Nanobody mutations against a helicase-associated domain

The target is a helicase-associated domain-containing protein from Flavobacteriaceae.

Target sequence: MIHPQIKKSFLWSHFDFTNPQHRYVLSLAMQFGWSKIHPITGKQVADLGALDKWLKGKSKIGQSPVLKPLMEMTPTETSRIIVALENMVAKKHEA

Starting nanobody sequence: QVQLQESGGGLVQAGGSLRLSCAASGSISGAYDVGWYRQAPGKEREFVAAIDGGGNTDYRDSVKGRFTISRDNAKNTVYLQMNSLKPEDTAVYYCVALRYNSGGERLYWGQGTQVTVSS

Folding the sequences together gives this model.
């Protein structure tokens, strides 16, 4: 259960690694170009800041069709953002 | 601003256990990752373990199975449970936090806590 303080102020792109839909969301974010080197672990990871802006409707390139934290989405809602991200990746390859 | 305070270090015999704590203060949200680094005398600072805001963990290979990182978001505290300690684990252990904000991200370091493992 999400702690109330965390719910009010945390990144909407926080995710559950055991959730295969969440892993795919992060993979699509990286495929779109939202990737970075994690400063603590040194591993290449999804840019959670960029994904957060998109989930909150604050990205210049568009917004998520579901405006809520990833951790609060149902599987159906997560599928909707997956489709949106897939379309974004596809459109990037057309440019 | 974020301030990090480590505690729980000390002297322990090989095979023993210690639990380190990293308490965060200031305006810190759940939008941060926390990790532990360590530095032995004459060596470079090295990654030990990390946990993100969603609870996903990562470990240095040499500590996997012996160390467990966890977090208590209500207390803004991260723990490193260190079991089966070896003399090679002797080091100053530093808490490090990565905070995300609208303009990017910022890294904060604690002052460190000494862990000494005697044979």

All structures and binding effects described here are predicted by computation, and none is measured in a laboratory.

1. What does A50->W in the binder's CDR2 do? Prediction: the mutant underperforms the starting design in silico, so the start remains the baseline. A50 only grazes target I40 and T41, and with tryptophan there the binder has no reliably modelled position on the target. The large ring probably lacks room against this target loop.

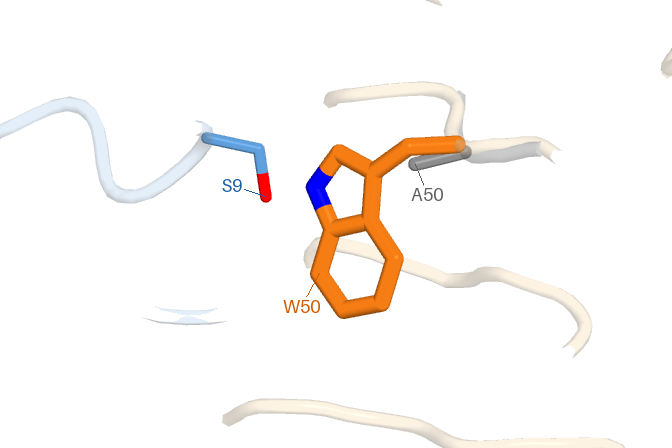
A50->W near target S9, with the old binder overlaid on the new pose, the old side chain in gray, the new one in orange and the target residue in blue. Dashes in these pictures mark polar contacts in a single prediction; a bond that most other predictions lack is treated as absent in the text.

2. How does I28->V + E105->K, in CDR1 and CDR3, fare? Prediction: the pair is predicted to weaken binding and is set aside. Binder I28 has no consistent target partner, whereas E105 forms a salt bridge with target K36. The mutant's placement is uncertain. Facing one lysine with another is a plausible cost, although the two mutations are not tested separately.

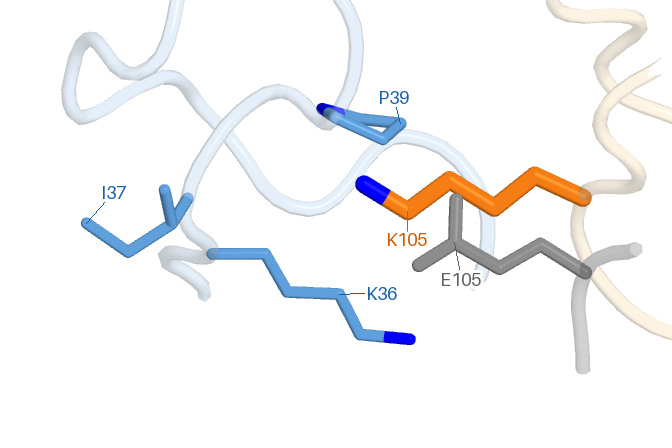
E105->K with target K36, I37 and P39.

3. What follows from V96->F in CDR3? Prediction: this mutant is predicted to bind worse, and valine stays. V96 rests against target I40, while the phenylalanine version yields no dependable model of the complex. Both side chains are hydrophobic, so size or shape is the likelier problem.

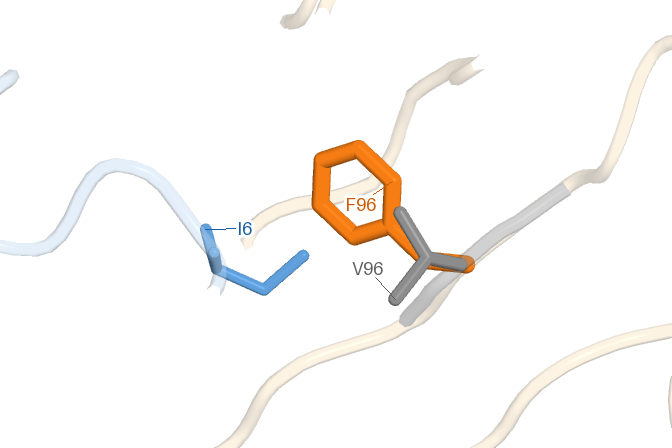
V96->F near target I6, with the old binder overlaid on the new pose.

4. What about V34->H + V96->Y, in CDR1 and CDR3? Prediction: together they are predicted to destabilize the complex, leaving the baseline unchanged. Both valines lie by target I40, V34 at a glancing distance and V96 packed against it. The mutant cannot be placed with confidence. This fits a poor tolerance for aromatic rings at binder position 96, though the histidine may contribute.

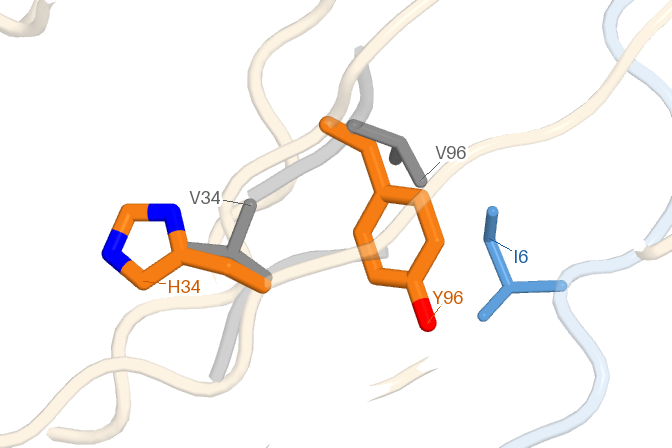
V34->H + V96->Y near target I6, with the old binder overlaid on the new pose.

5. How does G35->V in CDR1 affect binding? Prediction: it is predicted to diminish binding, so glycine stays. G35 brushes target I40, and valine leaves the binding arrangement unresolved. Having no side chain here may leave the space that the target's isoleucine needs.

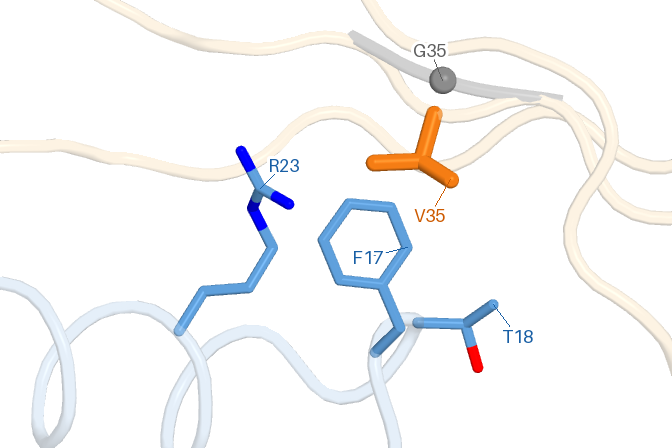
G35->V near target F17, T18 and R23, with the old binder overlaid on the new pose.

6. What does S29->N in CDR1 do? Prediction: the mutant outperforms the baseline in silico and replaces it. S29 skims target S9, and the longer asparagine skims both K7 and S9. A polar amide is compatible with these polar neighbors, but such faint contacts do not clearly explain the gain.

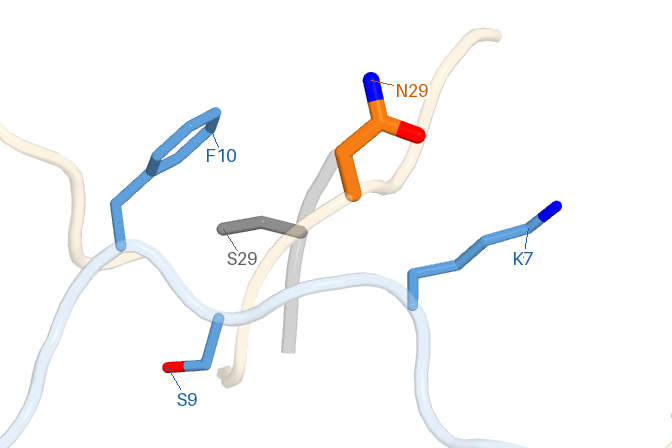
S29->N with target K7, S9 and F10.

7. How does D52->L + L98->I, in CDR2 and CDR3, fare? Prediction: the pair is predicted to strengthen binding, and both mutations join N29 in the baseline. D52 hardly reaches target F15, whereas leucine packs against target H38, offering its ring a nonpolar surface. Binder position 98 contacts target P39 and I40 with either side chain. Elsewhere, binder G54 gains a backbone-to-backbone hydrogen bond with target F17, and binder E105 no longer sits near the like charge of target D47.

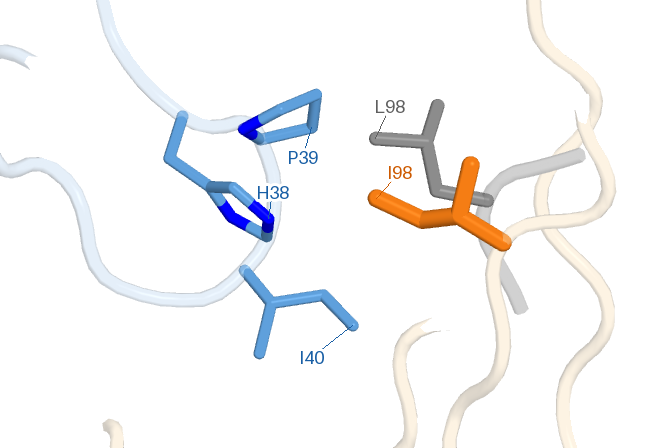
L98->I with target H38, P39 and I40.

8. What happens with L52->D alone? Prediction: the mutant is predicted to bind far worse, so L52 is kept. Leucine's packing against target H38 gives way to a complex with no trustworthy arrangement. Because binder I98 is still present, this reversal points to leucine as the source of the previous gain. Aspartate may pay a price for shedding water here without a suitable partner.

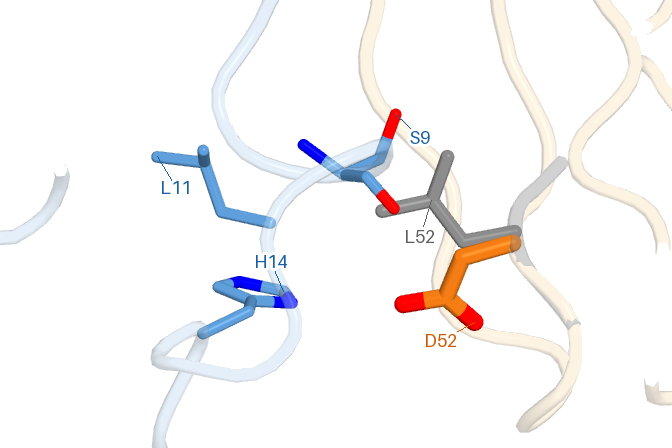
L52->D near target S9, L11 and H14, with the old binder overlaid on the new pose.

9. What is the effect of I98->L + Y100->Q in CDR3? Prediction: the pair is predicted to boost binding and enters the baseline. The restored L98 packs against target P39 and I40, as isoleucine does. Y100 leans on target L11, while the slimmer glutamine only grazes L11, K36 and L48. Binder L107 also gains contact with target I40. CDR3 may settle better around that residue, but neither mutation can take the credit alone.

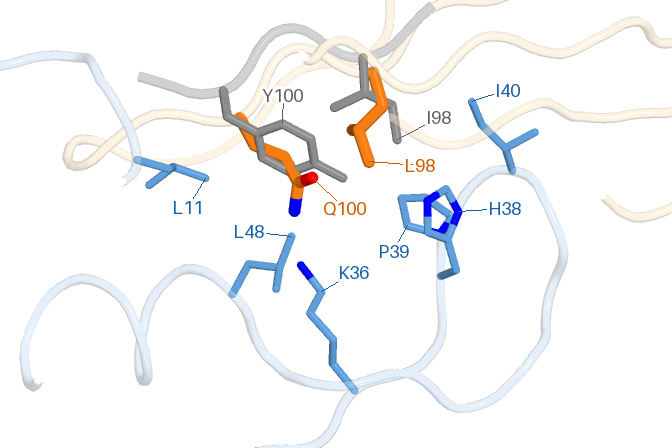
I98->L + Y100->Q with target L11, K36, H38, P39, I40 and L48.

10. What does L107->E in CDR3 do? Prediction: it is predicted to destabilize the complex greatly, and leucine stays. L107 covers target P39 and I40, whereas glutamate keeps only a trace of contact with P39. Binder A31 also loses its packing against target H14. A charged carboxylate is probably a poor match for the nonpolar proline and isoleucine.

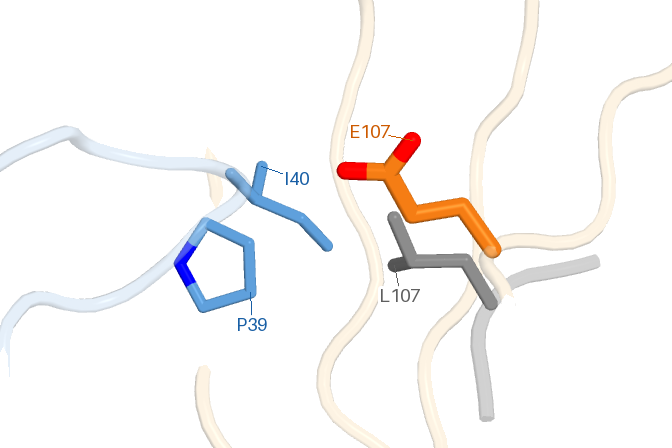
L107->E with target P39 and I40.

11. How does L52->Y + N56->W in CDR2 compare with the baseline? Prediction: it underperforms in silico and is not kept. Tyrosine retains the contact with target H38 and adds packing and a hydrogen bond to T41. Tryptophan lies against target F15 and F17, where N56 meets only F17. Binder S102 also gains a backbone hydrogen bond with target S9. These added contacts do not explain the result, and they show that a busier interface need not be a better one.

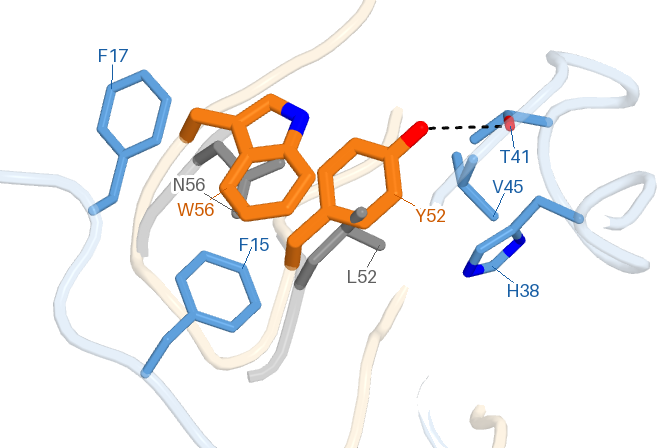
L52->Y + N56->W with target F15, F17, H38, T41 and V45.

12. What follows from S102->L in CDR3? Prediction: the mutation is predicted to weaken binding sharply, so serine remains. S102 lightly touches target S9, L11, D52 and K56, but leucine finds no lasting partner. A larger, hydrophobic side chain may be ill suited to these mostly polar surroundings, though the loss of such light contacts hardly accounts for so large an effect.

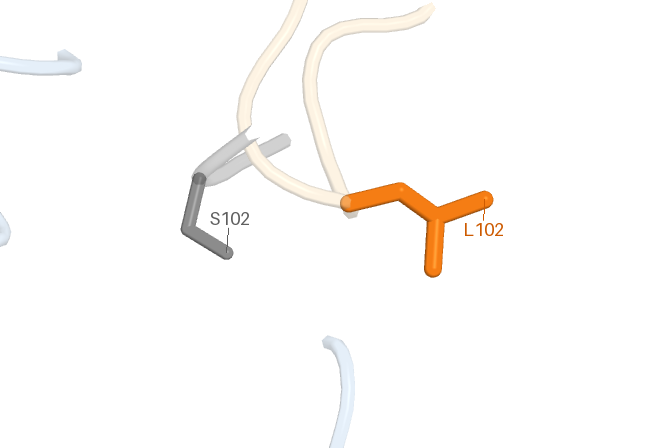
S102->L, with the old binder overlaid on the new pose and no target residue near enough to draw.

13. What about Q100->W + N101->H in CDR3? Prediction: this mutant is predicted to bind much worse, and the baseline holds. Q100 and N101 make only marginal contacts, both including target L11. Tryptophan now packs against target L11 and L48, histidine against target F10, and binder N29 against target I6. The new contacts leave the drop unexplained, and it cannot be assigned to either mutation.

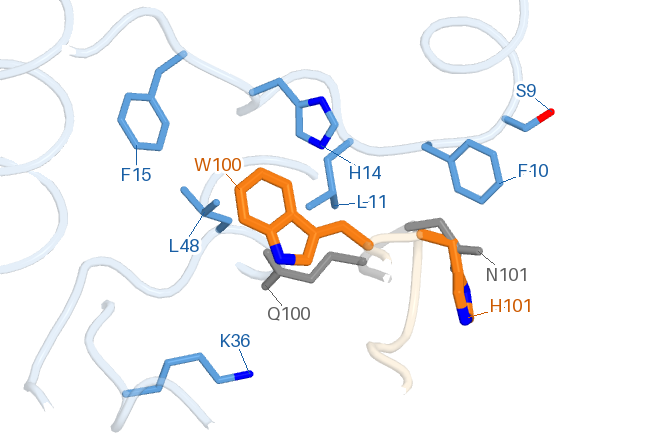
Q100->W + N101->H with target S9, F10, L11, H14, F15, K36 and L48.

14. How does L52->N in CDR2 fare? Prediction: it is predicted to diminish binding severely, so leucine is retained. Asparagine gives up the packing against target H38 and merely brushes F15. Binder A31 and L107 lose their packing against target H14 and I40, respectively, and binder G54 loses its hydrogen bond to target F17. Since asparagine is neutral, the trouble it shares with aspartate seems to be a short polar side chain rather than charge alone.

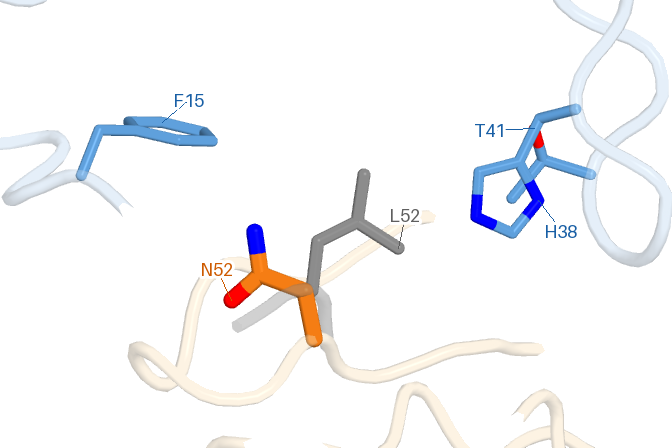
L52->N with target F15, H38 and T41.

15. What is the effect of G54->Y + Q100->H, in CDR2 and CDR3? Prediction: the mutant underperforms by a wide margin in silico and is dropped. Tyrosine packs against target F15, but G54's backbone hydrogen bond with target F17 disappears. Histidine makes fuller contact with target L11 than glutamine does, while binder A31 and L107 lose their hold on target H14 and I40. Glycine may allow a backbone shape that tyrosine cannot, although the pair does not isolate this.

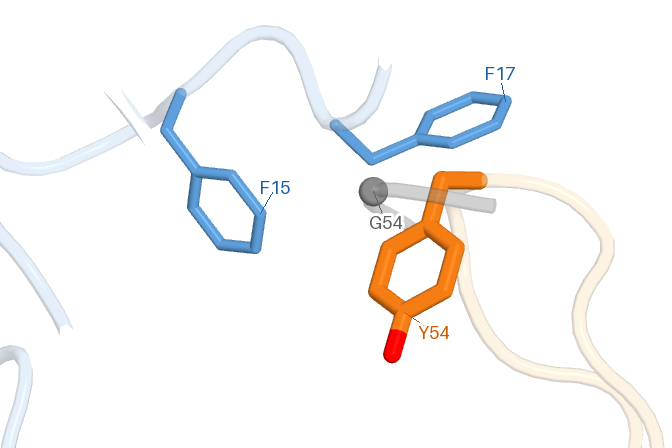
G54->Y with target F15 and F17.

16. What happens with A31->S + L52->G, in CDR1 and CDR2? Prediction: binding is predicted to stay about the same, and the baseline is unchanged. A31 packs against target H14, whereas serine only skims F10 and H14. Glycine loses leucine's contact with target H38, but binder G30 gains a backbone hydrogen bond to target H14, which may compensate. Leucine therefore looks dispensable in this setting, and avoiding aspartate or asparagine at binder position 52 may matter more than filling the space.

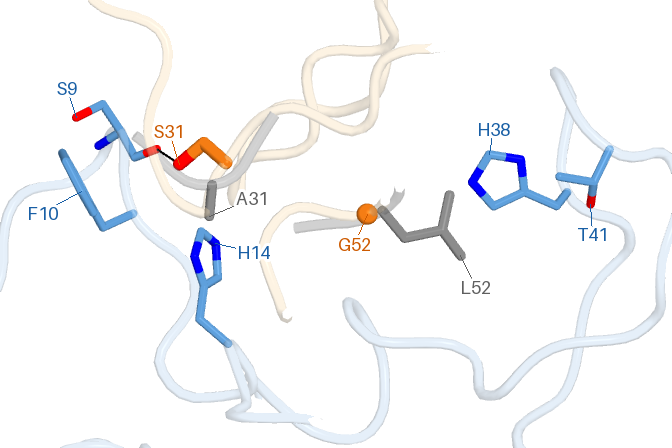
A31->S + L52->G with target S9, F10, H14, H38 and T41.

17. How does A50->I + N101->T, in CDR2 and CDR3, fare? Prediction: the pair is predicted to weaken binding and is not carried forward. Isoleucine turns alanine's slight touch on target I40 and T41 into packing. Threonine keeps a faint contact with target L11 but loses the one with S9. Meanwhile, binder A31 and L52 stop packing against target H14 and H38, and binder G54 loses its bond to target F17. Extra bulk at position 50 may displace the binder, consistent with the tryptophan mutant, though threonine could share the blame.

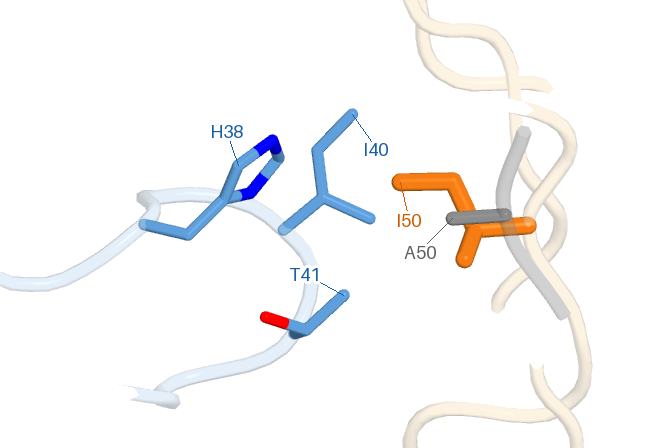
A50->I with target H38, I40 and T41.

The best design overall is mutant 9, which differs from the start by S29->N + D52->L + Y100->Q. It is predicted to bind far better than the start, and its interface is modelled with moderate confidence.

Final nanobody sequence: QVQLQESGGGLVQAGGSLRLSCAASGSINGAYDVGWYRQAPGKEREFVAAILGGGNTDYRDSVKGRFTISRDNAKNTVYLQMNSLKPEDTAVYYCVALRQNSGGERLYWGQGTQVTVSS

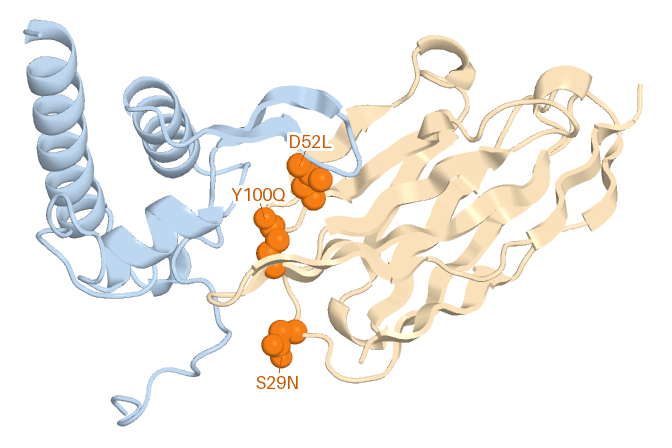
The whole final complex, with the target in pale blue, the binder in pale orange and the side chains that differ from the start as orange spheres.

The predictions favor a binder that fits closely around the target loop from H38 to T41. Binder V96, L98 and L107 supply aliphatic side chains to the patch formed by target P39 and I40. The binder's framework aromatics Y37 and F47 also meet target I40, with Y37 hydrogen bonding to its backbone. Target H38 takes a hydrogen bond from binder D33 and nonpolar packing from L52.

Around this core, the favored design pairs acidic D58 and E105 with target K43 and K36. Binder A31 rests on target H14, while N56 and the backbone of G54 engage target F17. It keeps polar residues at binder positions 29 and 100 to 102, although these touch the target only lightly.

The predictions disfavor added bulk at binder positions 35, 50 and 96, aspartate or asparagine at 52, leucine at 102 and glutamate at 107. Lysine at 105 and large rings at 52, 54, 56, 100 and 101 also look unfavorable, but that evidence comes only from paired mutations.